# A minibinder on the helical face of a DUF357 domain-containing protein

The binder covered a mostly helical surface of its target, a DUF357 domain-containing protein. This surface ran from a nonpolar patch near the N-terminus, across a pair of tryptophans, to an edge where acidic residues lay beside leucines. All structures and binding outcomes were computed, and none was measured.

Target sequence: MVKDKIPKELIEKWLNKLKKKMENVKPADKKGEELLKNIQAYIIDTEHFLDQGDYIRAWEAISFDWGLFEAGEDLKVLKD

Starting binder sequence: SEETEEVKEVVEEFREEVEELREKVENGDGTVDDLIKQVLKLMRDIPKFYGKHKISDEKIIKALEELLEELRKLLRIAIKRLLEQ

This is the structural model for those sequences.
């Protein structure tokens, strides 16, 4: 079997949904501001890896990025 | 079909792994870094299985996506702990 690629469409689904969430999110404090910069950096990384066809790294970036976003919501440093 | 039966067996194996990992995360069994690594590994393995087998059965696809969503919840918990340190 080929060294398998994670489906591009799955990565794009998670990426696009997070980008949409980012349009409405606000930081609650300075920690939230720093977290949002980090989340945006991972979005850029995900897009970069997608452009290179590196779907394993793209998927890892977007997976971790969602974890950052949702943890930020749980900690109340991010507000919708 | 034979492919569908084999795929279902693998999905059940993934379910067991996710359940074991959920218990580890909930109990704090391991360092935060180790838990994050284990969650991310399984989050990678499931979609690799997807792409390898070109799965078209919608019930199987939904089951795999539900496992990924569960893993995302576990990742959220572990990352929250990391950020609290």
């Amino acid at each position: 079997m080929v060294k398998d690629k994670i489906p591009k469409e799955l990565i794009e689904k998670w990426l696009n949904k997070l980008k949409k969430k980012m349009e409405n999110v606000k930081p609650a404090d300075k920690k939230g501001e720093e977290l949002l910069k980090n989340i945006q950096a991972y979005i850029i990384d995900t897009e970069h890896f997608l452009d290179q066809g590196d779907y394993i790294r793209a998927w890892e970036a977007i997976s971790f990025d969602w974890g950052l976003f949702e943890a930020g919501e749980d900690l109340k440093v991010l507000k919708d | 079909s034979e492919e569908t039966e084999e795929v279902k067996e693998v999905v059940e194996e993934f379910r067991e792994e996710v359940e074991e990992l959920r218990e580890k995360v909930e109990n704090g069994d391991g360092t935060v870094d180790d838990l994050i690594k284990q969650v991310l590994k399984l989050m990678r393995d499931i979609p690799k299985f997807y792409g390898k087998h070109k799965i078209s059965d919608e019930k199987i696809i939904k089951a795999l996506e539900e496992l990924l969503e569960e893993l995302r919840k576990l990742l959220r918990i572990a990352i929250k702990r990391l950020l609290e340190q």

On the binder's helix 2, Met43 and Pro47 met the target's tryptophans, Trp14 and Trp59. On helix 3, Arg72 and Arg76 formed salt bridges with target Glu70 and Asp74, while Ile79 lay against target Phe64, Gly67, Leu68 and Ala71. Each variant was built from the best design so far, the incumbent, and its changes were carried forward only if it displaced that design.

## The two contact helices

The predicted interaction of the M43L/R44I/R76K variant gained strength over the starting design. Leu43 kept a backbone hydrogen bond to target Trp59 but lost methionine's packing on Trp14 and Ser63. Ile44 rested against target Glu60, replacing a salt bridge. Lys76 preserved the bridge to target Asp74 and also reached Ala71. No single change could be credited, and all three passed into the new incumbent.

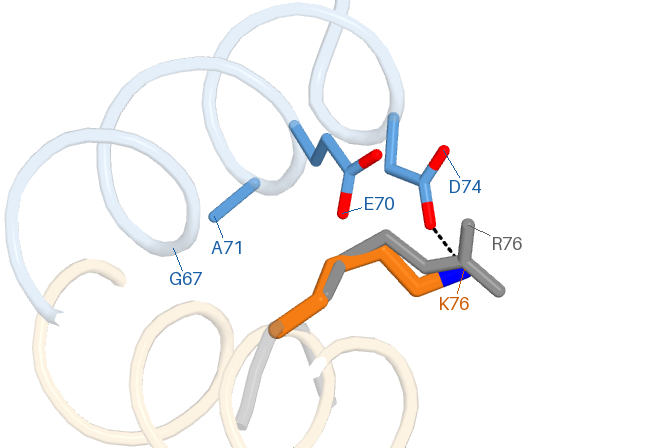
R76K, with the old side chain in gray, the new in orange, and target Gly67, Glu70, Ala71 and Asp74 in blue. In every panel, a dashed line is a polar contact in that particular model; only those that persist from model to model count as bonds in the text.

For P47F/R72W/K76N, predicted binding showed a large loss relative to the incumbent. No reliable bound arrangement emerged. Pro47 had fitted against target Ile6, Leu10 and Trp59, and Arg72 and Lys76 had paired with the acidic edge. Adding two bulky rings while removing both charges may have been more than the site could accommodate.

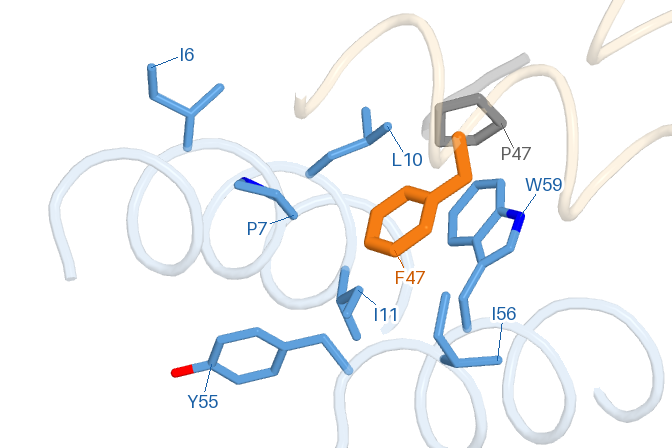
P47F among target Ile6, Leu10 and Trp59.

The modelled grip of E65Q/I79Y/E84D loosened sharply, and its placement on the target was uncertain. Binder Glu65 had only grazed target Lys13, and Glu84 had leaned on target Leu75. Ile79 had sat over the target's small Gly67 and Ala71, between larger nonpolar residues, where a long, polar-tipped tyrosine plausibly fitted poorly.

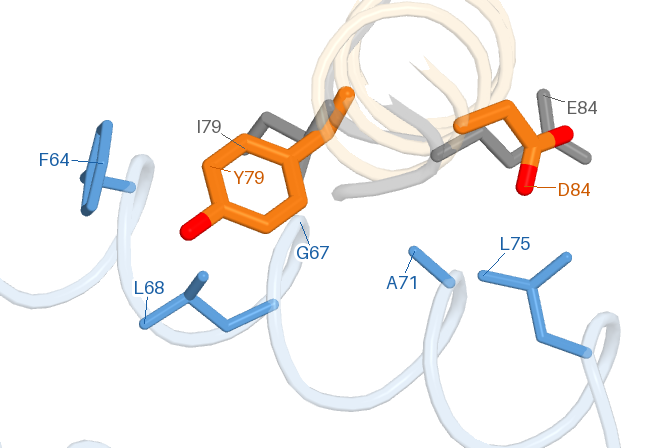
I79Y/E84D beside target Phe64, Gly67, Ala71 and Leu75.

## The N-terminal patch and the acidic edge

Of the incumbent and P47L/Y50M/R81N, neither was predicted to be the better binder. Leu47 kept target Trp59 but traded Ile6 and Leu10 for Pro7. Met50 took over those two target residues, whereas Tyr50 had merely brushed Pro7. Position 81 had no steady contact in either form. The nonpolar packing appeared mainly to have been redistributed.

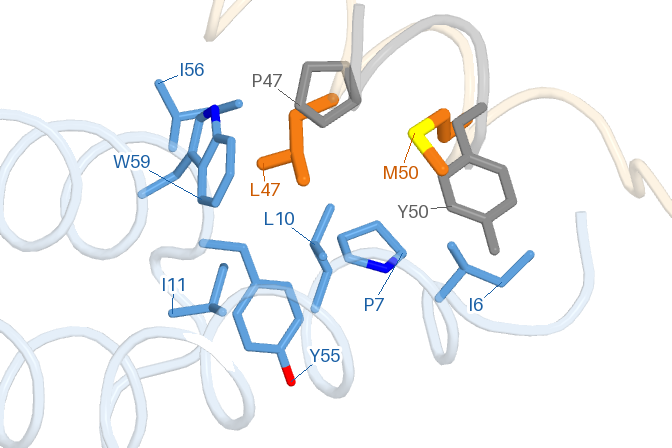
P47L/Y50M near target Ile6, Pro7, Leu10 and Trp59.

The computed interaction of K48L/K76Q/E84W lost much of its strength against the incumbent. Leu48 retained target Ile6 and added Lys5 but left Asp4 and Ile56, while Trp84 reached target Lys31 as well as Leu75. Neutral Gln76 gave up the salt bridge to target Asp74. Binder Lys80 formed one instead, apparently without making up the loss.

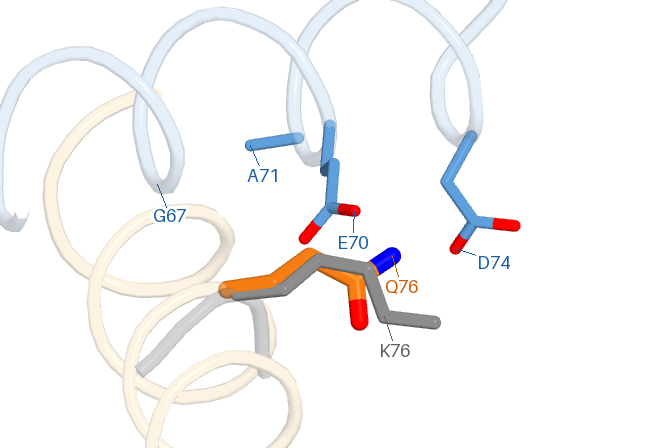
K76Q facing target Glu70, Ala71 and Asp74.

When binding was modelled for L68V/L75I/K76E, the result was a large loss. The binder's shorter Val68 fell out of contact with target Leu10, Trp14 and Trp59, and Ile75 touched the target as lightly as leucine had. Glu76 replaced a salt bridge with a negative charge near target Glu70 and Asp74, making repulsion a likely contributor.

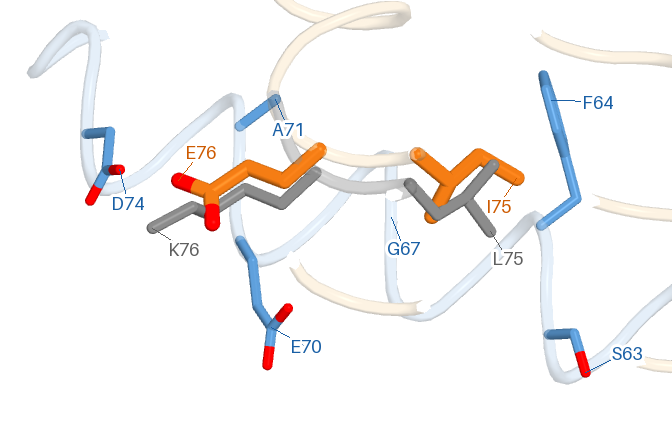
K76E/L75I opposite target Phe64, Gly67, Glu70 and Asp74.

## The tryptophan pair and the tip of helix 3

The predicted grip of K48R/R72W/K80Y slackened greatly, leaving no dependable structure to inspect. Position 48 kept its charge, but the binder lost the arginine that bridged to target Glu70 and the lysine beside target Asp74 and Leu75. Rigid rings may have been poor substitutes for these flexible chains.

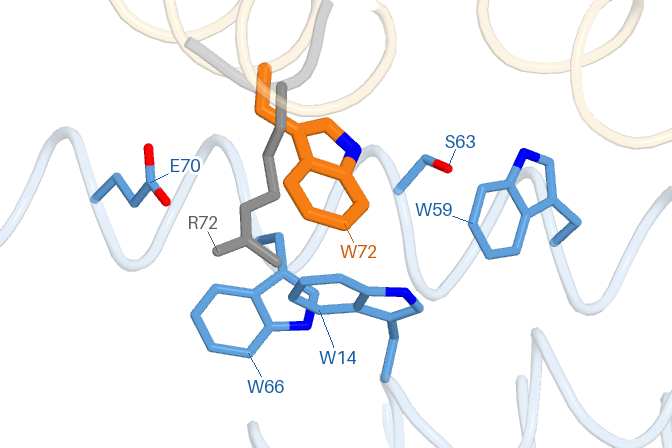
R72W near target Trp14, Trp66 and Glu70.

Between the incumbent and L43Y/I44L/K80L, the better predicted binder was the incumbent by far. The variant could not be placed with confidence. Leu43 and Ile44 had held helix 2 against target Trp59 and Glu60, a close approach that tyrosine may have obstructed. Leu80 also removed a positive charge near target Asp74.

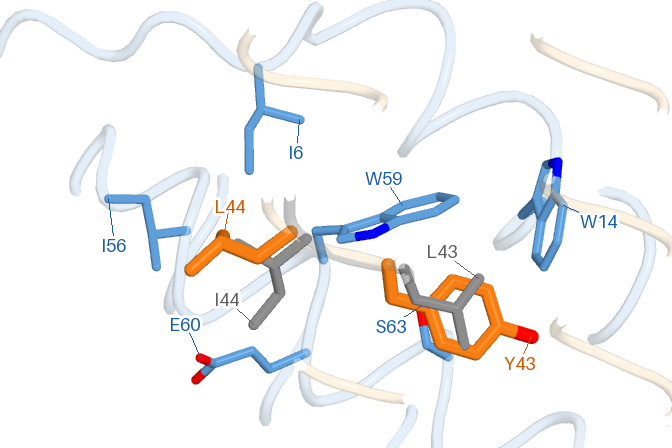
L43Y/I44L beside target Trp14, Trp59, Glu60 and Ser63.

The modelled interaction of L75I/K80S/L83V was far weaker than the incumbent's. Ile75 remained marginal, and Ser80 lost lysine's packing against target Asp74 and Leu75. Val83 still met target Leu75, but the backbone hydrogen bond to target Lys31 disappeared. Shorter side chains probably left this end underpacked, despite a new salt bridge elsewhere from binder Glu65 to target Lys13.

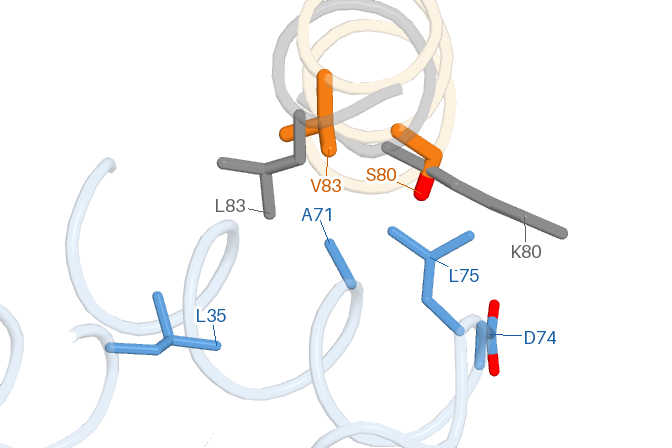
L83V/K80S near target Leu35, Asp74 and Leu75.

Computed binding for Y50R/L68E/R72Q came out level with the incumbent. Arg50 and Glu68 made no steady contacts, so the packing of binder Leu68 on the tryptophans was gone. Gln72 exchanged arginine's contacts with target Trp14, Trp66 and Glu70 for a hydrogen bond to the Ser63 backbone. That bond may have compensated, along with new packing by binder Leu40, Ile44 and Lys80.

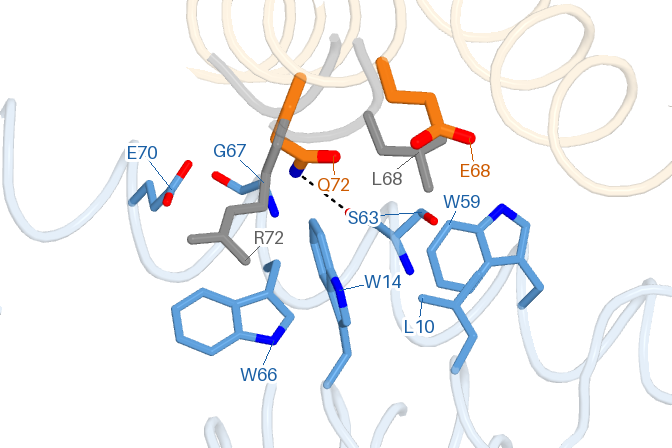
R72Q/L68E among target Trp14, Trp59, Ser63 and Glu70.

## The end of helix 2 and the middle of the site

The expected grip of P47L/K52D/R72F loosened. Leu47 kept target Trp59 and shifted from Ile6 and Leu10 to Pro7 and Ile11, while position 52 stayed peripheral. Phe72 lay against target Trp14, Trp59 and Ser63, but offered neither arginine's salt bridge nor glutamine's hydrogen bond, a possible reason for the decline.

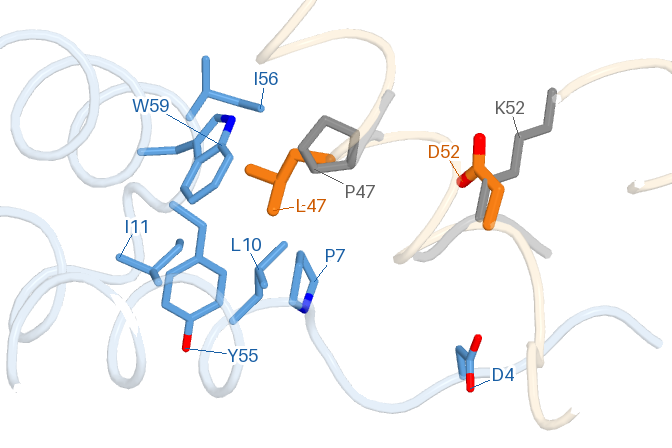
P47L/K52D near target Asp4, Pro7, Ile11 and Trp59.

Of I44H/Y50M/K80D and the incumbent, the predictions strongly preferred the incumbent. The variant yielded no trustworthy complex. Because Met50 had been tolerated earlier, the likelier causes were His44, replacing the isoleucine that lay on target Glu60, and Asp80, bringing a like charge toward target Asp74.

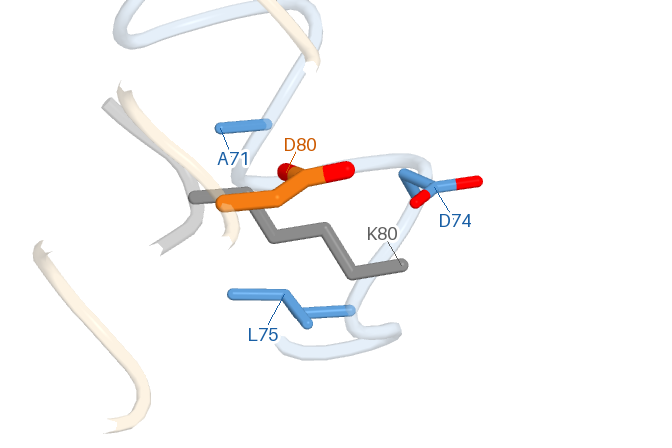
K80D beside target Ala71, Asp74 and Leu75.

The predicted interaction of R72P/L75A/K76M weakened greatly, and no bound geometry could be assigned with confidence. The side chains that bridged to target Glu70 and Asp74 were both removed, and Ala75 offered less surface than leucine. Proline, which lacks a backbone hydrogen-bond donor, may also have distorted helix 3.

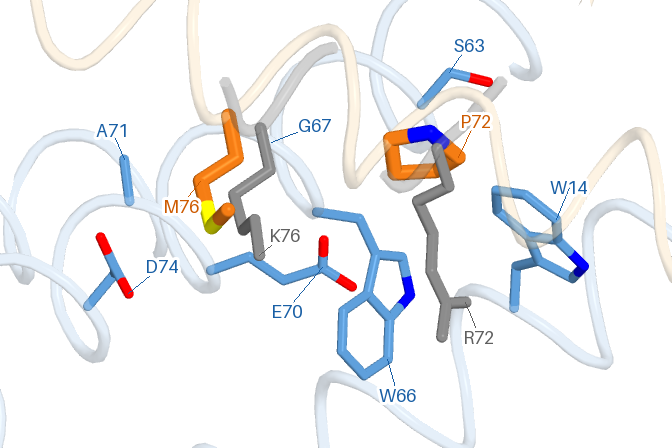
K76M/R72P opposite target Trp14, Trp66, Glu70 and Asp74.

For L40E/K48F/L75I, modelled binding fell far below that of the incumbent. Phe48 kept target Ile6 and Ile56 and traded Asp4 for Val2 and Lys5, while Ile75 again made only glancing contact. Leu40 had skimmed target Glu60, Ser63 and Phe64, but Glu40 had no steady partner. An acid near target Glu60 may have been unfavorable, although the contacts did not explain so large a loss.

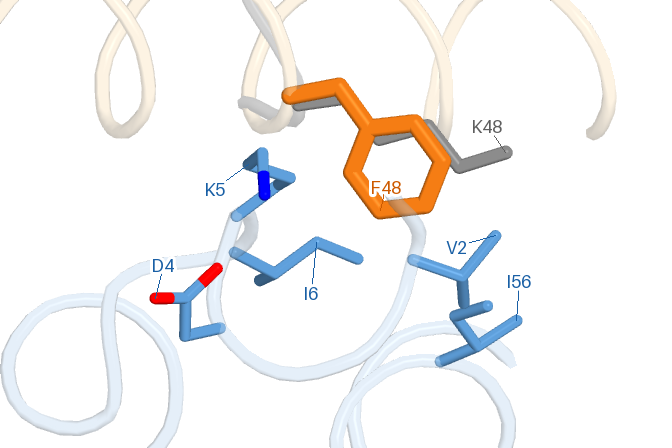
K48F among target Val2, Lys5, Ile6 and Ile56.

The computed grip of P47L/Y50M/H53F tightened, and the variant became the incumbent. Leu47 kept proline's contacts with target Ile6 and Trp59 and added Pro7 and Ile11, while Met50 took over target Leu10. Binder Leu43 and Ile44 gained packing on target Trp59 and Ile56, respectively, suggesting a better seated helix. Phe53, in a loop, made no steady contact, and neither had histidine. Since P47L/Y50M had only tied when combined with R81N, that pair alone could not be credited.

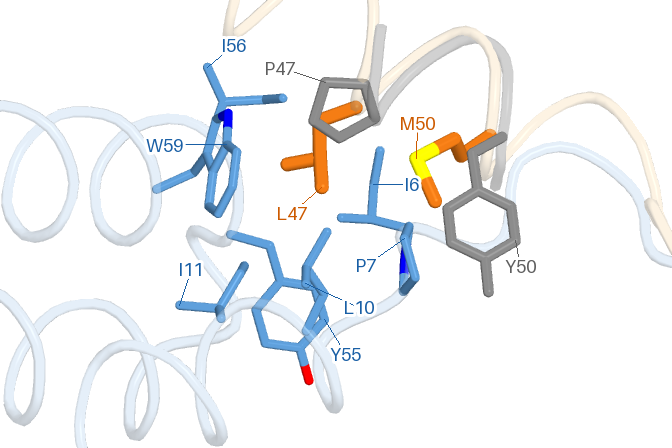
P47L/Y50M against target Ile6, Pro7, Leu10, Ile11 and Trp59.

## Along helix 3

Between the new incumbent and E70T/R72Q/E84Q, neither was the better predicted binder. Binder position 70 had no steady contact before or after, and Gln84 rested on target Leu75 as glutamate had. Gln72 again replaced arginine's packing and salt bridge with a hydrogen bond to the backbone of target Ser63, seemingly an even exchange.

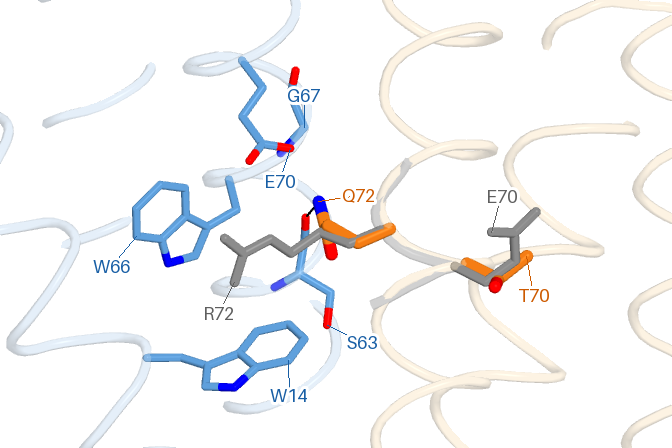
R72Q/E70T with target Trp14, Ser63, Trp66 and Glu70.

The modelled interaction of G51L/L68M/L83Y lost a great deal of strength. Leu51 pressed on target Pro7, which glycine had scarcely met, and binder Leu47 lost target Ile6. Met68 traded target Trp14 for Leu10, and Tyr83 added target Leu68 to Leu35 and Leu75. Extra bulk at both ends may have unsettled the fit, but the contacts gave no clear cause.

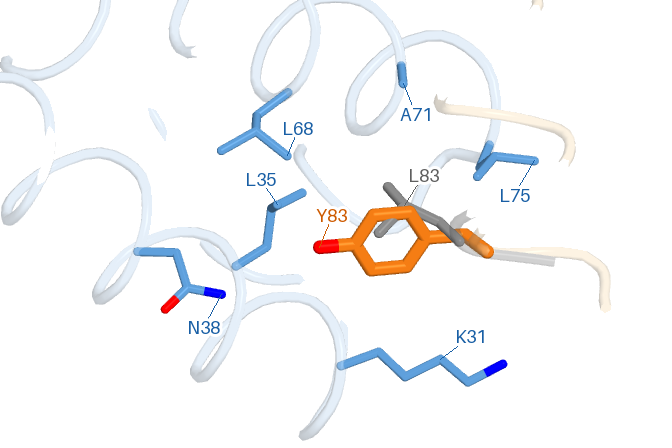
L83Y among target Leu35, Leu68 and Leu75.

Predicted binding for M50Y/L68I/K80M was on a par with the incumbent, which was retained. Tyr50 met target Pro7 instead of Leu10, and Ile68 preserved the contacts with target Trp14 and Trp59. Met80 kept target Asp74 and Leu75 and added Ala71, suggesting that a long, unbranched chain mattered more here than charge.

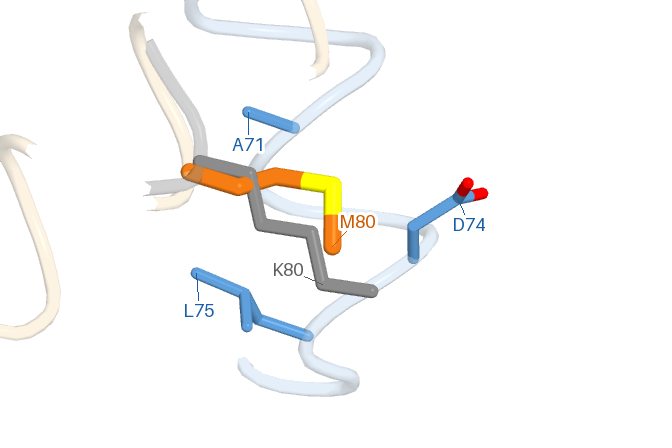
K80M beside target Ala71, Asp74 and Leu75.

## The whole interface

The best design combined M43L/R44I/R76K with P47L/Y50M/H53F. It was predicted to bind far better than the starting design, through a confidently modelled interface.

Final binder sequence: SEETEEVKEVVEEFREEVEELREKVENGDGTVDDLIKQVLKLLIDILKFMGKFKISDEKIIKALEELLEELRKLLKIAIKRLLEQ

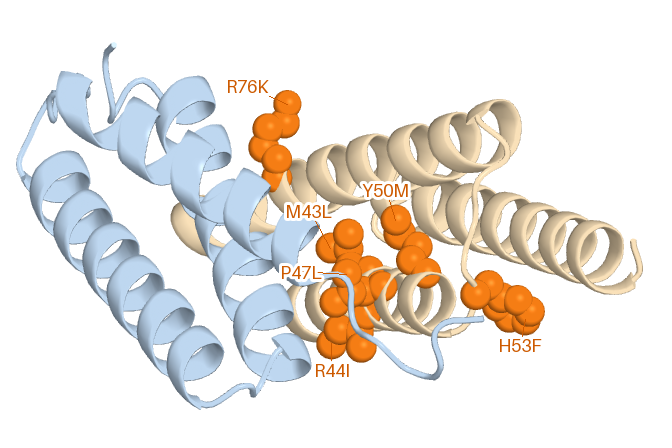
The final complex, with the target in pale blue, the binder in pale orange and the side chains that differ from the start as orange spheres.

On helix 2, the predictions favored medium-sized nonpolar side chains: Leu43 and Ile44 against target Ile56, Trp59 and Glu60, and Leu47 with Met50 over the N-terminal patch, although position 50 was permissive. On helix 3, they favored a positive charge at 76 facing target Asp74, Ile79 over target Gly67 and Ala71, a long flexible chain at 80, and Leu83 against target Leu35 and Leu75. Position 72 accepted arginine or glutamine, each making a polar contact.

The predictions disfavored variants that removed the positive charge at binder position 76, introduced acids at 40 or 80, put proline within helix 3, or placed aromatic rings at 43, 47, 72, 79, 80 or 83. Every variant that replaced the binder's Lys48 or Leu75 also fared poorly. Because changes always came in groups, these preferences remained inferences about individual positions.